The target was signal peptidase I from Pseudoalteromonas.

Target sequence: MKFRIILLIFSITLFTTSCDAASGGKLEALTENMLPAIPVGSKVVIDSKAYTEGEISRGDIVLLSPSHNKSSFIITRIVGLPGETIEIKGESVFINGEELVENYAYYNNSRNAVVNDVMPTRIQPEMYYVLGDNRYNSFDSRRFGAVSKTDINGKVVKIEK

Starting minibinder: MELRRYSMIAPVDNLAIIAEYLAEITGEDPEELKRRFQSPREVVEFLRENFEDVSVLKDLDEERLILTPAREEPEEQ

Modelled complex:
């Protein structure tokens, strides 16, 4: 298992000259985790300065770089805010015990994926709970927990389908 | 079982680097993946076949692919 650490270091060294590569840029989505809001092939514009002085709001679509892997960039949606309690039962999300109306959420049964329920979880201060819109085809806080504000690299401010 | 993430950033004009990396993780033949990976589409298809969760972005300013695949691994050793 120790050989994986060496491989990661090599990959990081190859890209050190582009440390701000994803900031303020235009990205093309090649996977479907944010369907239907962001279809495959869509171009998204990232405002890397959106949260320098602005607040992160529920429903924002963000560029996430989890702190445990600096080479990882995921486009996802802010669903749970600091201090809230989130619970997920089937296809329903509850914030502080009240069902959240989610007009962006997409539940596509064609994959027949099983997604575990999420027991009531208090979101720590300065932490955010993220979910991809394509609920059966998204890697998000259901697997890695809430993320810090410092893991949020910018806001998607434009989607060009 | 534990969920493990194998993230990588690579130039779009050098998919061979991605092929070497993914071959080591999956146990596939790296030369076969180099032949298969003629465009980002084949990389995405391979990831969907071998990983449980796949996020692939193309950085249009720097012309790079950003791969964020994950899969469960045995908790051995």
């Amino acid at each position: 298992m120790k050989f994986r650490i060496i491989l990661l270091i090599f990959s990081i060294t190859l890209f050190t000259t582009s440390c701000d590569a994803a900031s303020g840029g235009k990205l093309e989505a090649l996977t479907e985790n944010m369907l239907p809001a962001i279809p495959v092939g869509s171009k998204v514009v990232i405002d890397s300065k959106a949260y320098t002085e602005g607040e992160i709001s529920r429903g924002d679509i963000v560029l996430l770089s989890p702190s445990h892997n600096k080479s990882s960039f995921i486009i996802t949606r802010i669903v749970g805010l600091p201090g809230e309690t989130i619970e997920i039962k089937g296809e329903s999300v509850f914030i502080n015990g009240e069902e959240l109306v989610e007009n962006y959420a997409y539940y596509n049964n064609s994959r027949n994926a099983v997604v575990n329920d999420v027991m009531p979880t208090r979101i720590q201060p300065e932490m955010y709970y993220v979910l991809g819109d394509n609920r059966y085809n998204s890697f998000d806080s259901r697997r890695f927990g809430a993320v810090s504000k410092t893991d949020i690299n910018g806001k998607v401010v434009k989607i060009e389908k | 079982m534990e969920l493990r993430r194998y993230s990588m950033i690579a130039p779009v004009d050098n998919l061979a680097i991605i092929a070497e990396y993914l071959a080591e993780i999956t146990g596939e033949d790296p030369e076969e993946l180099k032949r298969r990976f003629q465009s980002p589409r084949e990389v995405v298809e391979f990831l969907r076949e071998n990983f449980e969760d796949v996020s692939v972005l193309k950085d249009l300013d720097e012309e790079r692919l950003i791969l964020t695949p994950a899969r469960e691994e045995p908790e051995e050793q």

Nothing was tested in the laboratory, so all structures and effects on binding are computed predictions.

The first variant, p.Arg64Trp, was a far poorer predicted binder than the starting design, which remained the incumbent. On the binder's third strand, Arg64 had only grazed target Phe15, Ala21 and Ala22. With tryptophan, no reliable binding arrangement emerged, perhaps because the rigid ring could not fit where a flexible side chain had.

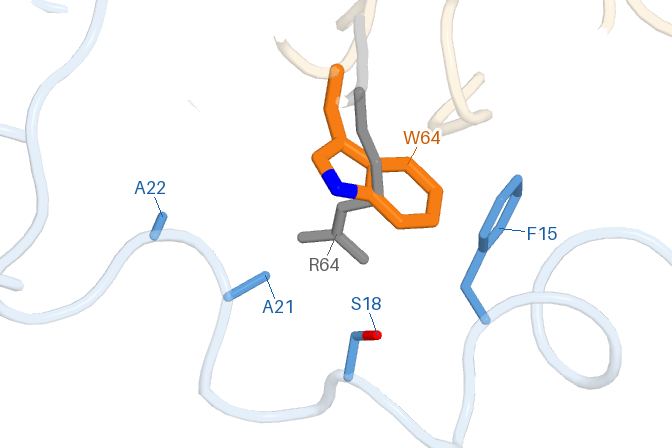
Close-up of p.Arg64Trp overlaid on the incumbent's pose, with the old side chain gray, the new one orange, and target Phe15, Ser18, Ala21 and Ala22 blue. Only one of the repeated predictions is pictured each time, with dashes for its possible hydrogen bonds; the description keeps to bonds found in a majority of the models.

With p.Ser55Asn/p.Leu57Phe/p.Ala70Gly, the modelled interaction became weaker. Second-strand Leu57 had rested against target Ala29, Phe73 and Ile75; in a shifted pose, phenylalanine exchanged Phe73 for Leu27. Binder Gly70 and Leu3 both lost target Phe139, while position 55 remained in light contact. Reduced packing on the two target rings may have been the cost, although no single change could be blamed.

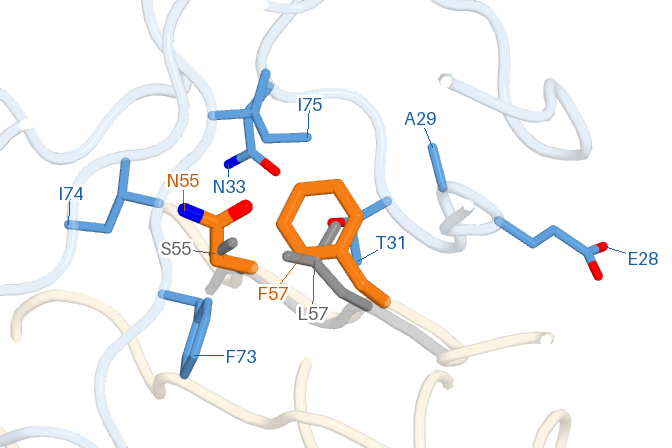
Binder changes p.Leu57Phe/p.Ser55Asn among target Ala29, Asn33, Phe73 and Ile75.

Variant p.Tyr6Ile/p.Asp61Glu/p.Ile66Val was a much poorer predicted binder. In a binder loop, Asp61 had hydrogen-bonded to the backbone of target Lys26, whereas the longer glutamate lay against target Gly25. Binder Val66 still reached target Phe73, but the pose moved and binder Ile9 lost that ring. Position 6 had no lasting target contact in either form.

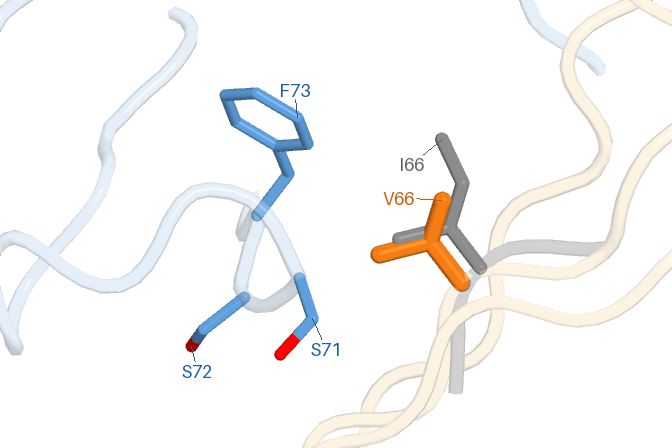
The change p.Ile66Val beside target Ser71, Ser72 and Phe73.

Introducing p.Leu65Ser weakened the modelled interaction greatly. Third-strand Leu65 had merely brushed target Leu30, yet the variant could not be placed with confidence. So slight a contact hardly explained the result; the leucine may have supported the binder's own fold.

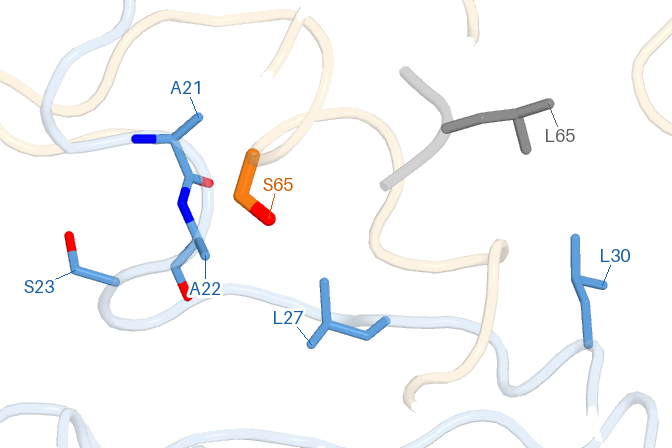
The change p.Leu65Ser overlaid on the incumbent's pose, near target Ala22, Leu27 and Leu30.

The change p.Arg48Glu gave a better predicted binder, which became the incumbent. On the binder's third helix, Arg48 had formed a salt bridge with target Glu32, whereas glutamate only skimmed target Thr31. Binder Leu3 also lost its packing on target Phe139. The contacts therefore did not account for the gain, but the salt bridge appeared dispensable.

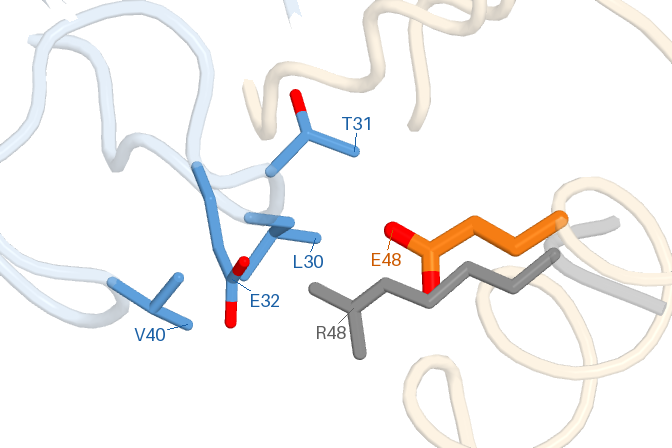
The change p.Arg48Glu with target Leu30, Thr31 and Glu32.

On this background, p.Ile25Leu made the modelled interaction weaker. Neither side chain at this first-helix position engaged the target steadily, and binder Leu3 and Ala70 actually gained packing on target Phe139. Nothing in these contacts explained the decline.

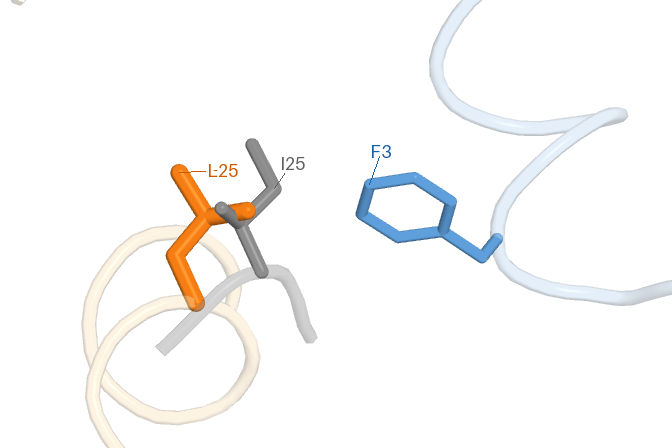
The change p.Ile25Leu with target Phe3.

Variant p.Ile9Thr/p.Leu60Met/p.Pro69Phe was a better predicted binder, and all three changes were carried forward. In the binder loop, Met60 preserved leucine's backbone hydrogen bond to target Lys26 and its packing on target Lys26, Leu27, Glu28 and Lys43. Binder Thr9 gave up target Ser71, and position 69 still had no steady partner. As the pose shifted, binder Ser7 and Thr68 gained hydrogen bonds to target Ser71 and Ser72, respectively, while binder Arg5 approached the similarly charged target Arg143. The new bonds may have helped, but the credit could not be divided among the changes.

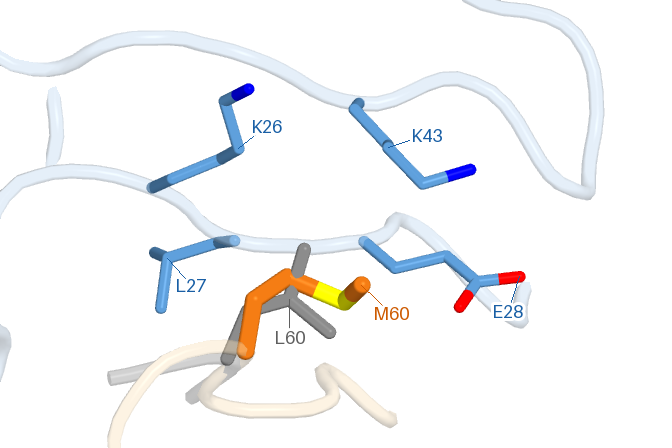
The change p.Leu60Met with target Lys26, Leu27, Glu28 and Lys43.

The combination p.Val44Ile/p.Ser55Lys/p.Leu57Asn produced a far poorer predicted binder. In the incumbent, Ser55 had hydrogen-bonded to the backbone of target Phe73, Leu57 had packed against target Phe73 and Ile75, and Val44 had lightly touched target Leu30 and Thr31. The variant yielded no credible complex. Placing a polar amide against that hydrophobic patch was one plausible cause, although the other changes could have contributed.

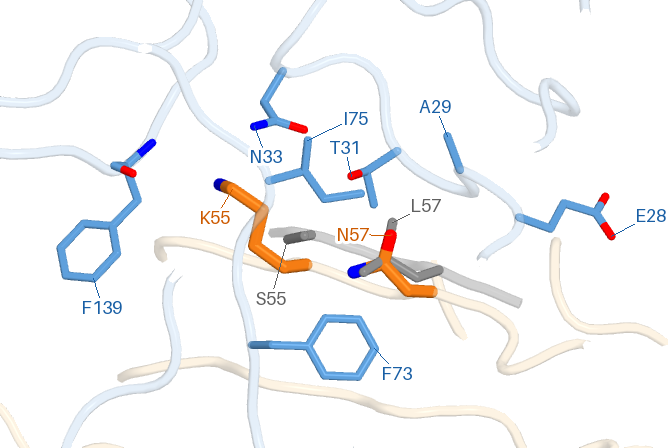
Binder changes p.Leu57Asn/p.Ser55Lys among target Ala29, Thr31, Phe73 and Ile75.

When p.Ile25Leu was tried on the newer incumbent, the modelled interaction was essentially unchanged, and the change was not kept. The pose moved, but binder residue 25 again lacked a steady target contact. Its earlier penalty thus did not carry over to this background.

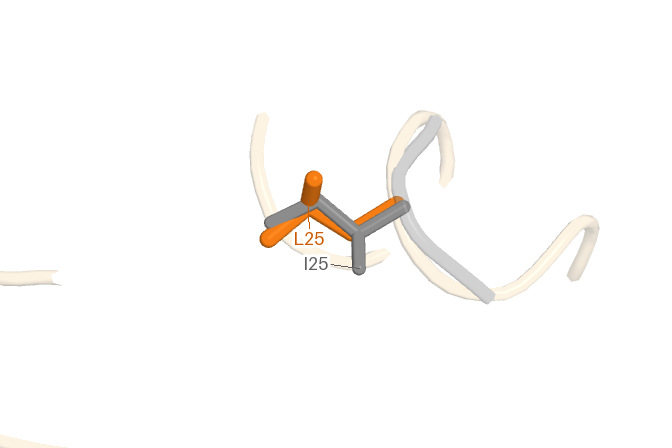
The change p.Ile25Leu, with no target residue near enough to draw.

With p.Arg4Ala/p.Glu48Gln/p.Val54Leu, the modelled interaction became much weaker. Binder Arg4 had lain near the target's own Arg4, binder Glu48 had grazed target Thr31, and binder Val54 had made a backbone hydrogen bond to target Asn33. Despite removal of a likely repulsion, no dependable pose remained. Losing a β-branched valine, which suits strands, might have unsettled the second strand, but that change was not tested alone.

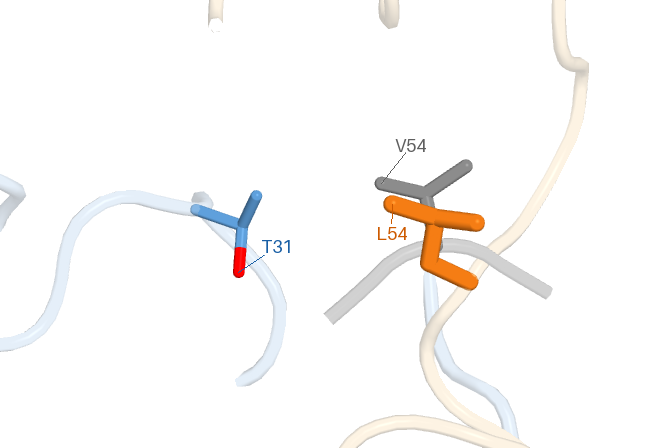
The change p.Val54Leu overlaid on the incumbent's pose, beside target Thr31.

Variant p.Arg5Lys/p.Glu48Lys/p.Asp61Glu was a comparable predicted binder, leaving the incumbent in place. Binder Lys5 kept the packing on target Phe139 without arginine's close approach to target Arg143, and binder Lys48 restored the salt bridge to target Glu32. Position 61 stayed peripheral in the shifted pose. Apparently better charge pairing thus brought no net benefit, although the changes could have offset one another.

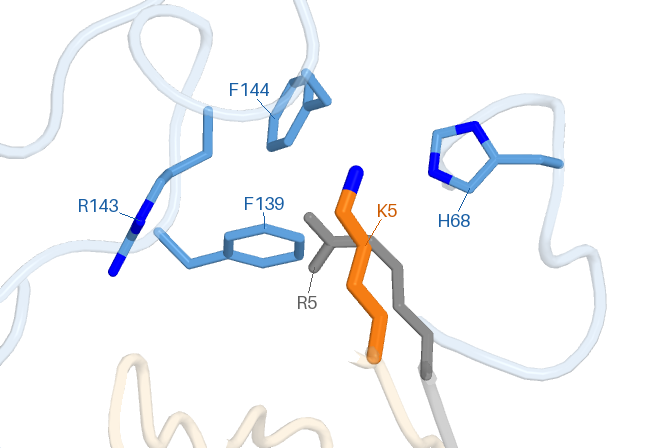
The change p.Arg5Lys with target Phe139, Arg143 and Phe144.

The change p.Leu65Pro resulted in a far poorer predicted binder. Its slight contact with target Leu30 disappeared, and binder Ser7 lost target Asn69 and Ser72, despite some new packing elsewhere. Proline lacks the backbone amide hydrogen used in strand pairing. Together with the serine result, this suggested a structural role for binder Leu65.

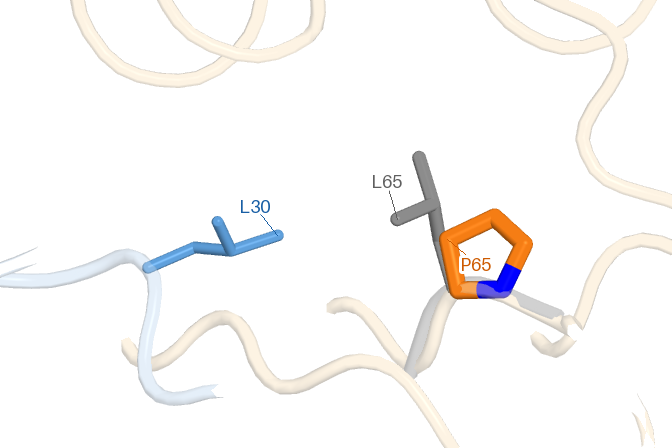
The change p.Leu65Pro near target Leu30.

For p.Glu48Asn/p.Asp59Ser/p.Met60Phe, the modelled interaction was far weaker. Binder Phe60 retained its backbone bond and packing with target Lys26 but lost methionine's contacts with target Leu27, Glu28 and Lys43. Binder Ser59 also loosened from target Leu27, and Asn48 only brushed target Arg111. A new salt bridge from binder Lys58 to target Glu28 apparently could not compensate for the lost packing.

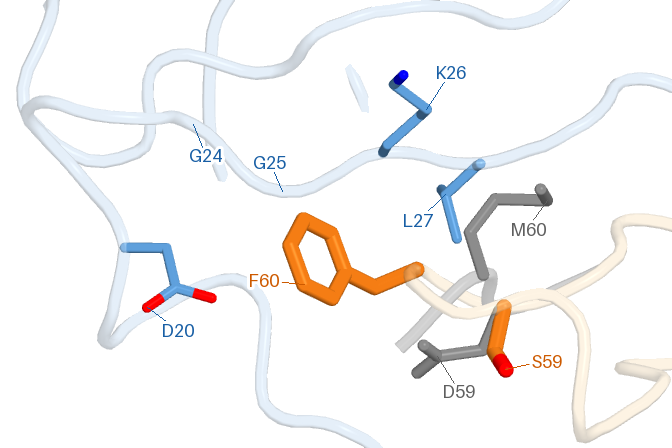
Binder changes p.Met60Phe/p.Asp59Ser near target Gly25, Lys26 and Leu27, with the incumbent overlaid on the new pose.

Variant p.Glu24Trp was a poorer predicted binder. Neither residue at this first-helix position held a steady contact with the target, so the interface offered no explanation.

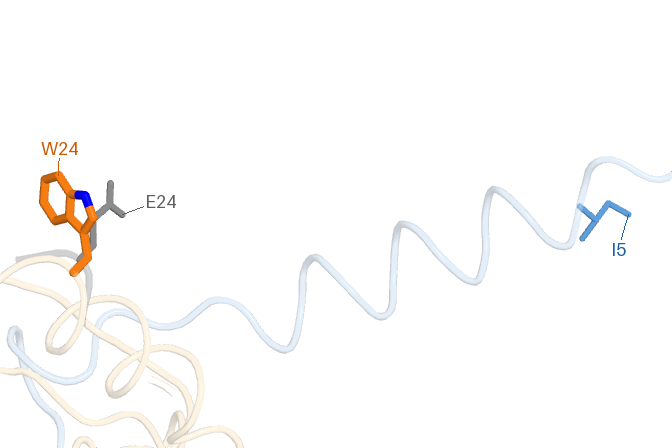
The change p.Glu24Trp with target Ile5.

After p.Asn50His, the modelled interaction stayed about the same, and the incumbent was retained. This third-helix position had no persistent target partner before or after, consistent with the neutral result.

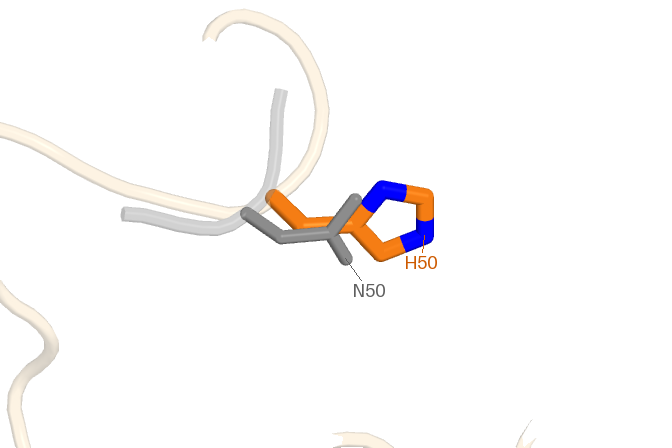
The change p.Asn50His, with no target residue within drawing range.

The change p.Arg5Val strengthened the modelled interaction and was carried forward. On the first strand, valine maintained the packing on target Phe139 while removing a positive charge beside target Arg143. Binder Leu3 and Asp53 then packed against that arginine, and binder Val44 against target Thr31. A compact, uncharged side chain probably suited this site better than arginine or the lysine tried earlier in combination.

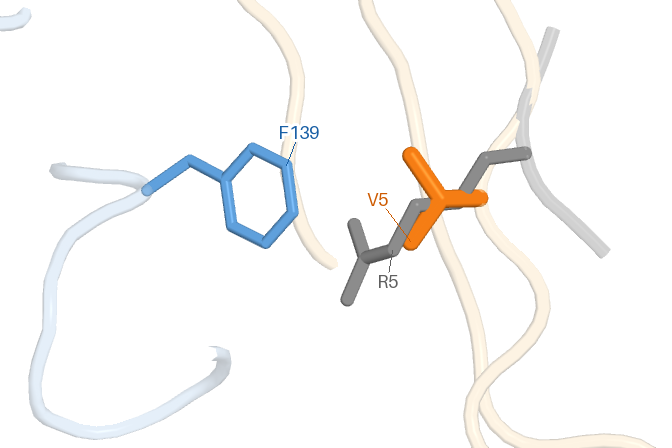
The change p.Arg5Val beside target Phe139.

Variant p.Leu3Tyr was neither a better nor a poorer predicted binder and was not adopted. On the first strand, tyrosine lay against target Arg143 as leucine had. The pose shifted and some packing was lost, including that of binder Leu57 on target Phe73, without evident cost.

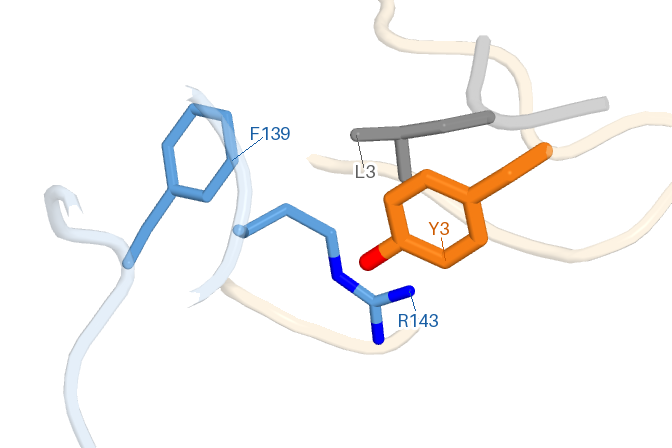
The change p.Leu3Tyr with target Phe139 and Arg143.

With p.Ser55Asn, the modelled interaction was little altered, and the incumbent stood. Second-strand Ser55 had made only glancing contacts, whereas asparagine hydrogen-bonded to target Asn33 and packed against target Ile74 in a shifted pose. The cost of shielding the amide from water may have cancelled these gains.

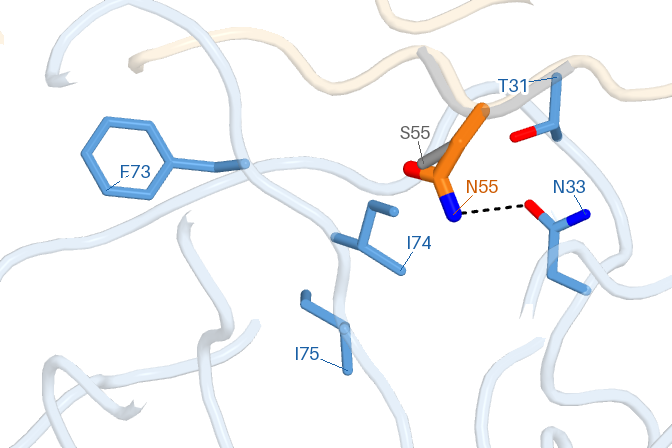
The change p.Ser55Asn among target Thr31, Asn33, Phe73 and Ile74.

The best design overall carried p.Arg5Val/p.Ile9Thr/p.Arg48Glu/p.Leu60Met/p.Pro69Phe. It was a far better predicted binder than the starting design, with a confidently modelled interface.

Final sequence: MELRVYSMTAPVDNLAIIAEYLAEITGEDPEELKRRFQSPREVVEFLEENFEDVSVLKDMDEERLILTFAREEPEEQ

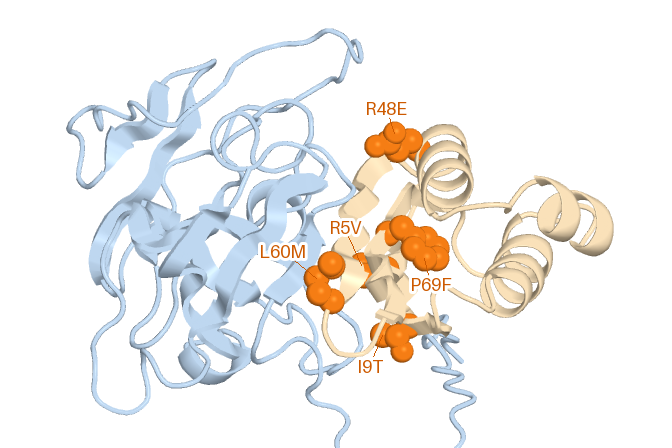
The whole final complex, with the target pale blue, the binder pale orange and side chains differing from the start as orange spheres.

The predictions favored a binder whose second strand and following loop paired with the target backbone, through bonds from Val56, Lys58 and Met60 to target Leu30, Glu28 and Lys26, respectively. Aliphatic side chains supported this pairing: binder Leu57 and Ile66 covered target Phe73, and leucine or methionine at binder position 60 spanned target Lys26 to Glu28 and Lys43. Small polar binder residues, Ser7 and Thr68, supplied hydrogen bonds to target Asn69 and the Phe73 backbone. Around target Phe139 and Arg143, the favored arrangement was an uncharged valine at binder position 5, packing from Ala70, and salt bridges from acidic Glu52, Asp53 and Glu72. Glutamate was preferred to arginine at binder position 48, for reasons that remained unclear.

On the binder, the predictions disfavored serine or proline at position 65 and tryptophan at 64 or 24, even though these sites made little target contact. Phenylalanine at 57 or 60 and asparagine at 57 also appeared best avoided, although that evidence came only from variants with several changes.